User: How can a nanobody grip a site that mixes exposed hydrophobic strands with charged side chains? The target is Cucurbita TFB5, a subunit of transcription and DNA repair factor IIH.

Target: MVNAIKGLFISCDIPMGQFIINYNASLPASHRFIIHILDNTHMFVQPNVADMIRNAMSEFRDQNSYEKPT

Starting nanobody: QVQLQESGGGLVQAGGSLRLSCAASEHLGGIDVLGWFRQAPGKEREFVAAILVKDDRRYYADSVKGRFTISRDNAKRTQYLQMSSLKPEDTAVYYCAAFKSSIGNLSSDDDDYWGQGTQVTVSS

Folding the sequences together gives this model.
Amino acid sequence: MVNAIKGLFISCDIPMGQFIINYNASLPASHRFIIHILDNTHMFVQPNVADMIRNAMSEFRDQNSYEKPT
Amino acid sequence: QVQLQESGGGLVQAGGSLRLSCAASEHLGGIDVLGWFRQAPGKEREFVAAILVKDDRRYYADSVKGRFTISRDNAKRTQYLQMSSLKPEDTAVYYCAAFKSSIGNLSSDDDDYWGQGTQVTVSS
């Protein structure tokens, strides 16, 4: 099944948006998945990488759910 | 089931103008972004323009800035792409889309709506 025209939309908070942008930039150009960045909290991504992105976002949340004594 | 229907495509000479319309068959609840994409034969899909529903902020690909304008009419459930100063490089199938918010996540199955496309051909 070809999904060449479809894309997925991400709406998120600023820290998650920065994470996704940086994650995409860390990949080789042939593996990048962001179709277009509207702003730090809104972007379009390729549909065929949904599981990869979902896993990366989950890992980011786990790392950032670490509580510090305050 | 909501369907998006594009219209207004066709053949136009370079320097000409076209206005694409995209109508929804029924009210779309929860839509955060309206947009246009295009794909020429043998090329990757390209972002063209988007409008954020919440605050009416508009975004354009660099290749179309100053020539294309996205707009919407909520009463008619319709978005528009006004294309001016058309170039042969603008030749493509143009697709409209509407996207729901999925805060902190990707959109789920069938959260987004896409049209079937309308051909725009710009002759030199």
């Amino acid at each position: 099944m070809v999904n060449a025209i479809k894309g997925l939309f991400i709406s998120c908070d600023i820290p998650m948006g920065q994470f996704i942008i940086n994650y995409n930039a860390s990949l080789p150009a042939s593996h990048r998945f962001i179709i277009h960045i509207l702003d730090n909290t809104h972007m379009f991504v390729q549909p065929n990488v949904a599981d990869m992105i979902r896993n990366a976002m989950s890992e980011f949340r786990d790392q950032n759910s670490y509580e510090k004594p305050t | 089931q909501v369907q998006l229907q594009e219209s207004g495509g066709g053949l136009v000479q370079a320097g000409g103008s076209l206005r694409l319309s995209c109508a929804a068959s029924e009210h779309l609840g929860g839509i955060d972004v309206l947009g246009w994409f295009r794909q020429a034969p043998g090329k990757e899909r390209e972002f063209v323009a988007a409008i954020l529903v919440k605050d009416d902020r508009r975004y354009y690909a660099d290749s179309v800035k100053g020539r294309f304008t996205i707009s919407r009419d909520n009463a008619k459930r319709t978005q528009y792409l006004q294309m001016s100063s058309l170039k042969p490089e603008d030749t493509a199938v143009y697709y409209c889309a509407a996207f729901k918010s999925s805060i902190g996540n990707l959109s789920s199955d069938d959260d987004d709506y896409w049209g079937q496309g309308t051909q725009v051909t710009v002759s030199s």

Reply: It must cover greasy surface without stranding polar groups. Here the binder's framework meets target Phe44, CDR2 reaches Asp39, and CDR3 pairs with the Phe9 strand. Numbering is sequential along each chain. All structures and outcomes are computed, so experiments might disagree.

User: Take alanine in place of binder Val33, which touches target Phe9, and aspartate in place of Ser108, which has no steady contact. Is binding weaker or stronger?

Reply: Stronger, the model predicts, making this the working design. Ala33 still meets Phe9, while binder Ala50 and Leu52 gain packing on target Phe44 and Phe9, perhaps because the surfaces sit closer. Asp108 only grazes target Arg54.

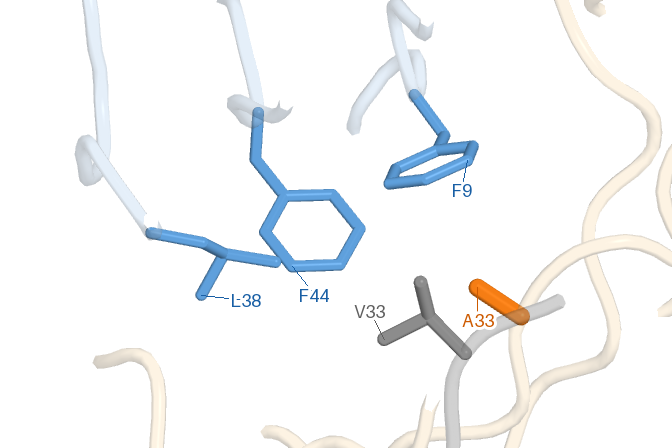
Alanine replaces Val33 near target Phe9, Leu38 and Phe44, with the old side chain gray, the new orange and the target blue. In every panel, a dashed line is a polar contact in that particular model; the description keeps to bonds found in a majority of the models.

User: Suppose we have leucine in place of Ala33, on target Phe9, and proline in place of Ser101, which skims Phe9 and Ser11. A poorer binder?

Reply: Yes, poorer in prediction. Leu33 reaches more target residues, but binder Ala50 and Leu52 lose their new packing, suggesting that bulk props the surfaces apart.

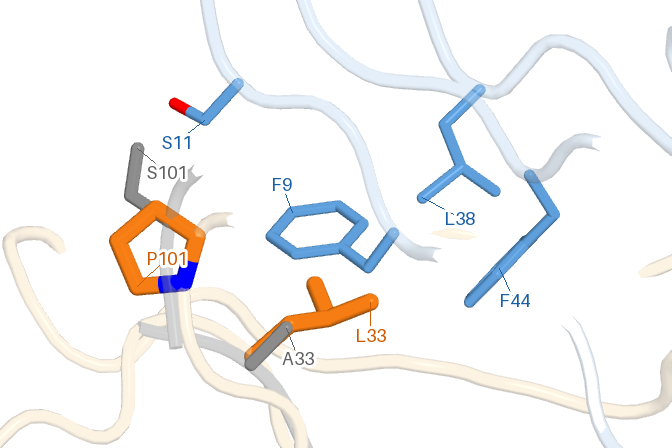
Leu33 and Pro101 near target Phe9, Ser11, Leu38 and Phe44.

User: Would asparagine in place of Leu52, against target Phe9 and His42, and valine in place of Ile103, brushing Ser11, destabilise the complex?

Reply: Yes, that is expected. No reliable pose emerges, so blaming lost hydrophobic cover is only a guess.

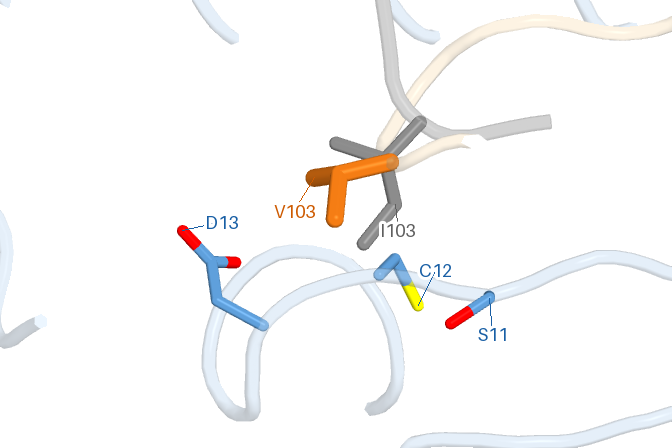
Val103 near target Ser11, Cys12 and Asp13.

User: Try tryptophan in place of Ala33, methionine in place of Leu52 and phenylalanine in place of Asp109. The first two touch target Phe9; Asp109 grazes Leu8 and Arg54. Does binding rise?

Reply: No, predicted binding falls sharply. The pose is uncertain, though crowding by tryptophan is plausible.

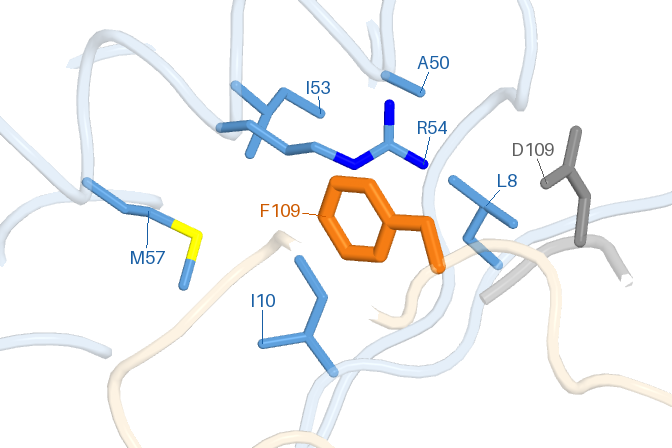
Phe109, overlaid on the earlier pose, near target Leu8, Ile10 and Arg54.

User: What's the verdict on phenylalanine in place of Ser102 and valine in place of Ile103, both loosely touching the target strand around Ser11?

Reply: No real predicted change, so neither is kept. Phe102 packs between target strand and helix and hydrogen-bonds to Phe9's backbone, while Val103 meets Met57. These contacts don't explain the flat result.

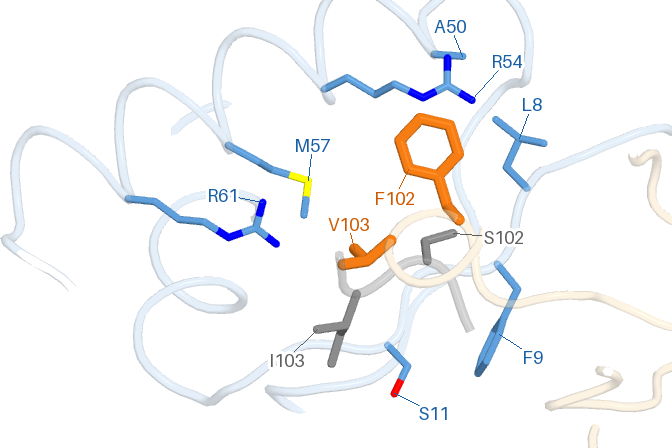
Phe102 and Val103 near target Leu8, Phe9, Arg54 and Met57.

User: Predict the effect of isoleucine in place of Asp32, on target Phe9, and tyrosine in place of Arg57, salt-bridged to target Asp39.

Reply: Complex formation is predicted to be strongly disfavoured. No dependable pose results, but tyrosine cannot supply that charge pair, which may matter.

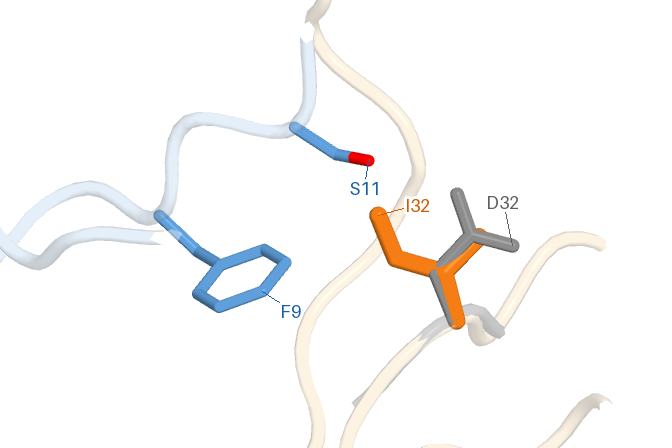
Ile32 near target Phe9 and Ser11.

User: Is a variant weaker or stronger with threonine in place of Ile103, skimming target Ser11, and serine in place of Asp112, skimming Gly7 and Leu8?

Reply: Stronger in the model, and both join the working design. Ser112 hydrogen-bonds to target Gly7's backbone, where a neutral hydroxyl may fit better than a carboxylate. Thr103 stays peripheral, and binder Asn105 gains a bond to target Arg61.

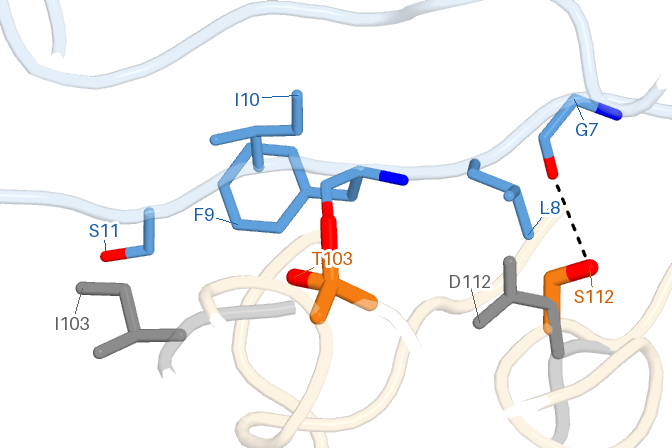
Thr103 and Ser112 along target Gly7 to Ser11, with the old binder overlaid.

User: Suppose we put isoleucine in place of Ser102, now without steady contact, and serine in place of Leu106, which packs on target Leu8, Ile10 and Ile53. Poorer?

Reply: No, predicted to be better, and both are kept. The pose shifts: Ile102 covers target Leu8 and Ile10 and pairs with Phe9's backbone, while Ser106 merely brushes Arg54. The hydrophobic anchor seems to move along the loop.

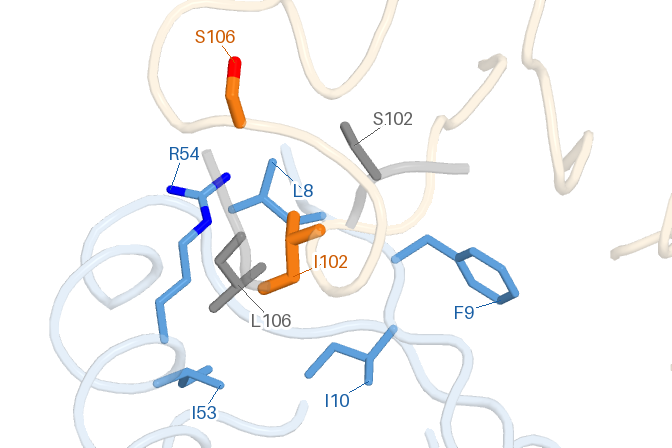
Ile102 and Ser106 near target Leu8, Ile10 and Arg54, with the old binder overlaid.

User: Binder Tyr59 packs on target Leu38 and bonds to Asp39; Ser101 packs on Phe9 and bonds to Ser11. Would glutamate in place of Tyr59 and glutamine in place of Ser101 destabilise the complex?

Reply: Yes, severely, by prediction. Glu59 loses target Asp39, probably through like-charge repulsion. Gln101 keeps the Ser11 bond but leaves Phe9.

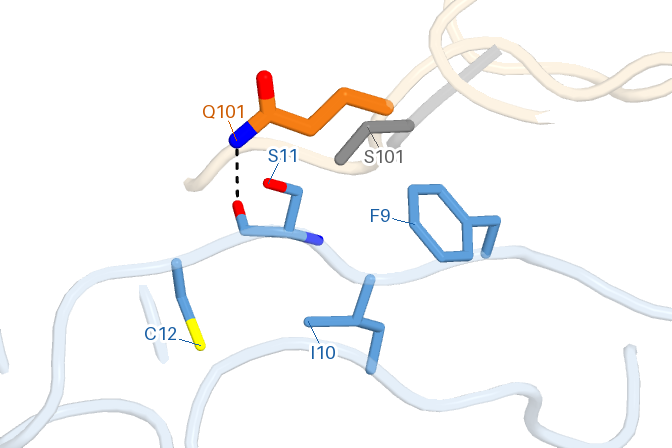
Gln101 beside target Phe9 to Cys12.

User: Say whether binding rises with isoleucine in place of Leu28, proline in place of Gly104 and aspartate in place of Asn105. Only Asn105 touches the target, faintly, at Arg54.

Reply: It does in the model, and the working design takes all three. Pro104 packs on target Met57, Ser58 and Arg61, Asp105 salt-bridges Arg61, and binder Ser106 gains a bond to Arg54. A stiffer, acidic loop plausibly suits this basic helix. Ile28 makes no steady contact.

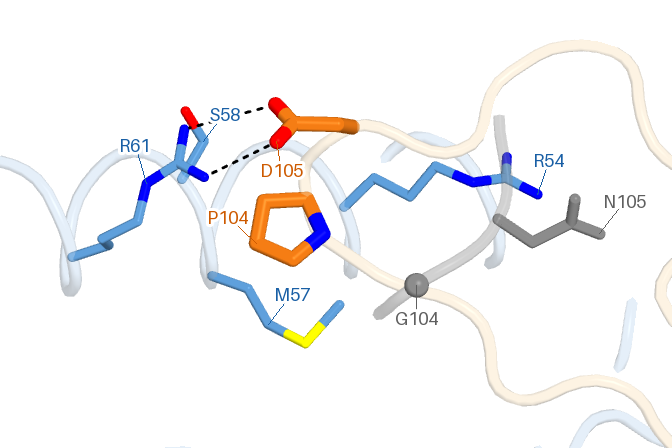
Pro104 and Asp105 near target Arg54, Met57, Ser58 and Arg61, with the old binder overlaid.

User: What's the verdict on leucine in place of Phe99, valine in place of Ser101 and asparagine in place of Asp111? Respectively, they cover target Leu8, Phe9 and Phe44, bond to Ser11, and salt-bridge Arg54.

Reply: Unfavorable: much weaker predicted binding. Leu99 keeps the same partners with a smaller surface, Val101 loses the hydrogen bond, and Asn111 loses the salt bridge. The blame can't be apportioned.

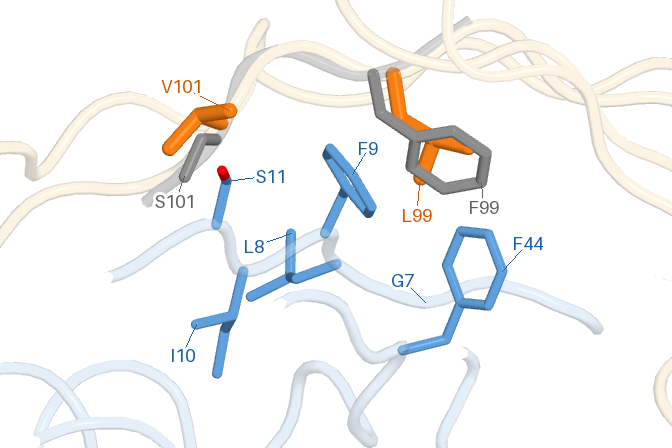
Leu99 and Val101 near target Leu8, Phe9, Ser11 and Phe44.

User: Predict the outcome of glutamate in place of Pro104, on the target helix, and aspartate in place of Ser112, bonded to target Gly7.

Reply: The complex is predicted to be less favoured. Glu104 salt-bridges target Arg61, but binder Asp105 loses that pairing, so little seems gained. Asp112 forfeits the Gly7 bond.

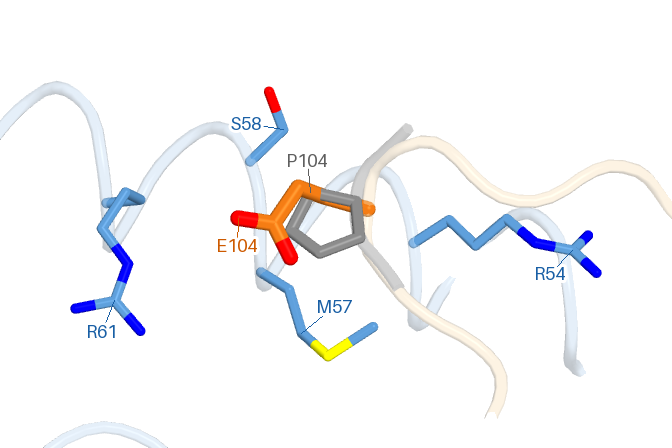
Glu104 near target Met57, Ser58 and Arg61.

User: And aspartate in place of both Pro104 and Ser112, from those same contacts: weaker or stronger than the working design?

Reply: Weaker, the model says. Asp104 has no steady partner, and the links to target Arg61 and Gly7 vanish. The shared Asp112 could explain part of both declines.

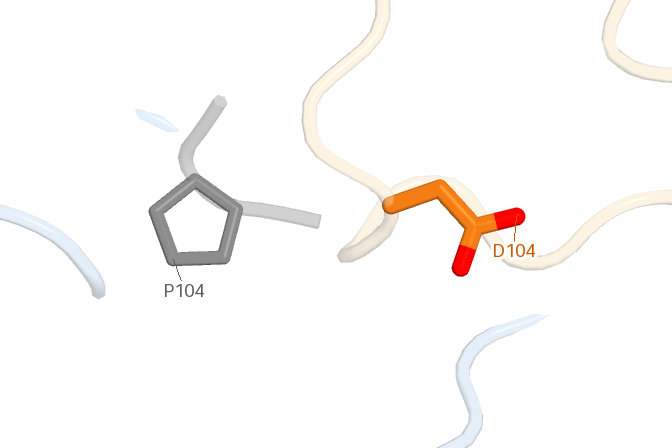
Asp104, with the old binder overlaid and no target residue close enough to draw.

User: Suppose there is serine in place of both Ala33 and Leu52, which flank target Phe9. A poorer binder?

Reply: Yes, far poorer in prediction. Ser33 still touches Phe9, but Ser52 leaves it and hydrogen-bonds to target His42. Hydroxyls are probably poor cover for that ring.

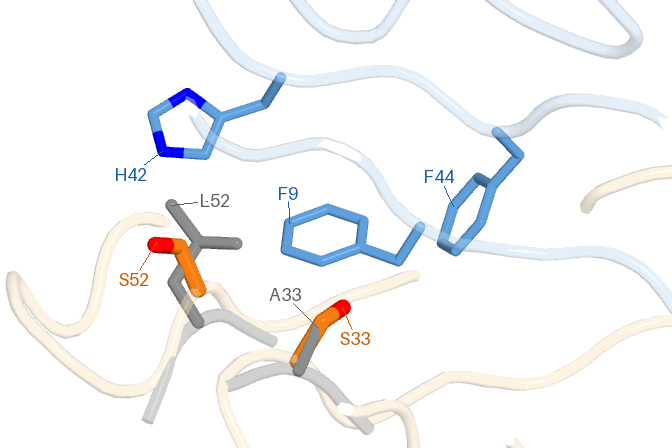
Ser33 and Ser52 near target Phe9, His42 and Phe44.

User: Would tryptophan in place of Lys100, grazing target Phe9, and valine in place of Ser101, bonded to Ser11, destabilise the complex?

Reply: Yes, a large loss is expected. Trp100 pairs with target Phe9's backbone, but Val101 loses Ser11, and binder Arg45 loses its bonds to target Lys6 and Gln46. The loop may be seated differently.

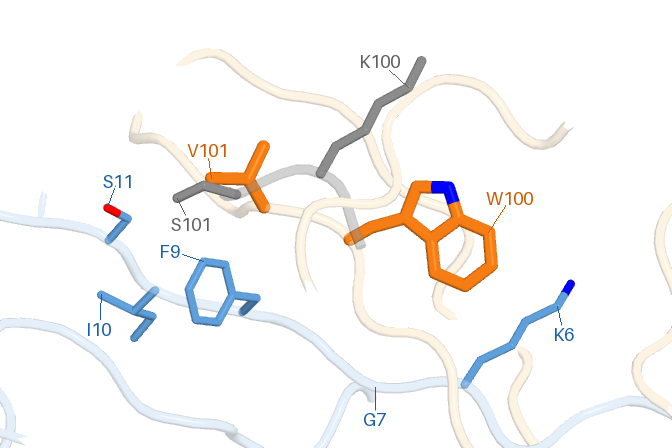
Trp100 and Val101 near target Lys6, Phe9 and Ser11.

User: Does binding rise with serine in place of Ala33, lysine in place of Tyr59 and glycine in place of Asp105? Their target partners are, respectively, Phe9, Leu38 with Asp39, and Arg61.

Reply: No, predicted binding drops. Lys59 salt-bridges target Asp39, but Gly105 abandons Arg61 and Ser33 puts a hydroxyl against Phe9. The new charge pair apparently cannot compensate.

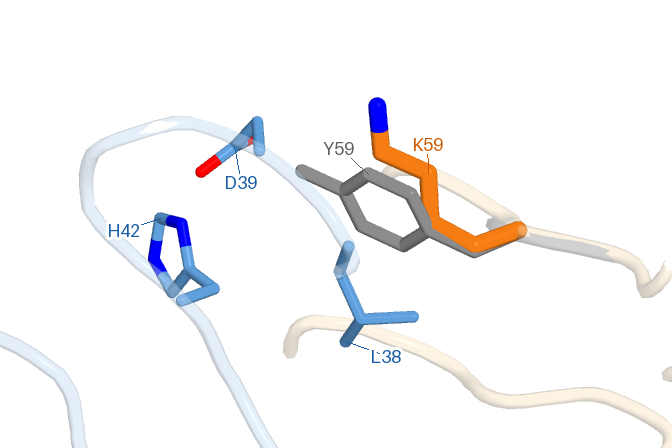
Lys59 near target Leu38, Asp39 and His42.

User: What's the verdict on isoleucine in place of Thr103, leucine in place of Pro104 and alanine in place of Ser106? Along the target helix, they respectively graze, pack and bond to Arg54.

Reply: Weaker predicted binding. Leu104 retains only target Met57, and the others have no steady contact. Greasiness seems no substitute for shape and hydrogen bonding here.

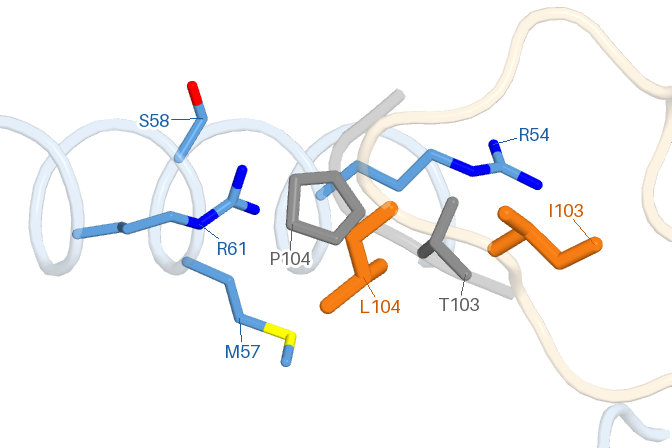
Ile103 and Leu104 near target Arg54, Met57 and Arg61.

User: Predict the effect of arginine in place of Lys100, skimming target Phe9, and leucine in place of Asp111, which touches Leu8 and salt-bridges Arg54.

Reply: Complex formation is predicted to be about unchanged, so neither is kept. Arg100 still skims Phe9, and Leu111 keeps Leu8 without the salt bridge, suggesting that bridge is dispensable.

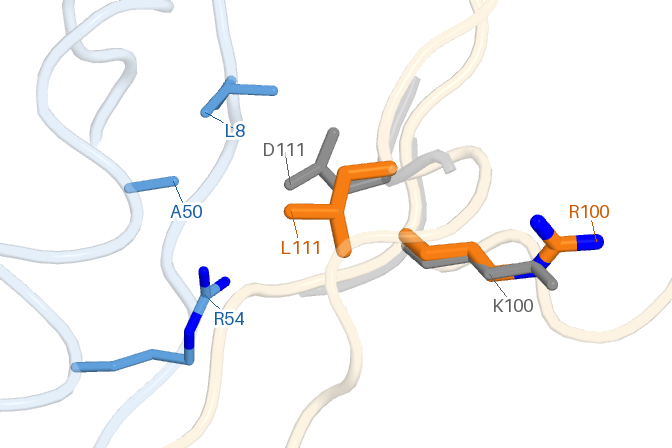
Arg100 and Leu111, with target Leu8, Ala50 and Arg54.

User: Which design is best overall, and what does this target want?

Reply: The working design with Ile28, Ala33, Ile102, Thr103, Pro104, Asp105, Ser106, Asp108 and Ser112. It is predicted to bind far better than the start, with moderate confidence in its interface.

Final nanobody: QVQLQESGGGLVQAGGSLRLSCAASEHIGGIDALGWFRQAPGKEREFVAAILVKDDRRYYADSVKGRFTISRDNAKRTQYLQMSSLKPEDTAVYYCAAFKSITPDSSDDDDSYWGQGTQVTVSS

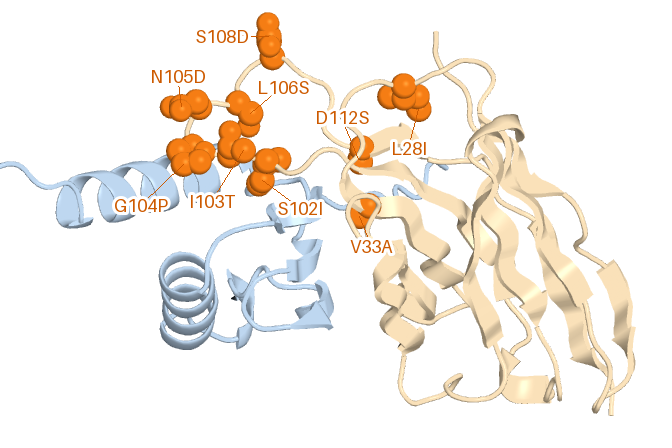
The final complex, with the target pale blue, the binder pale orange and changed side chains as orange spheres.

Since edits come in groups, individual preferences are inferred. The predictions favor hydrophobic cover of target Leu8, Phe9, Ile10 and Phe44 by small Ala33 and larger Leu52, Phe99 and Ile102. They favor serines at binder positions 101, 106 and 112, bonding to target Ser11, Arg54 and Gly7. Binder Pro104 and Asp105 suit the helix around Arg61, while binder Arg57 and Tyr59 complement target Asp39. On the binder, they discourage bulk or polarity at 33, polar residues at 52, acids at 59, 104 and 112, and replacing Ser101.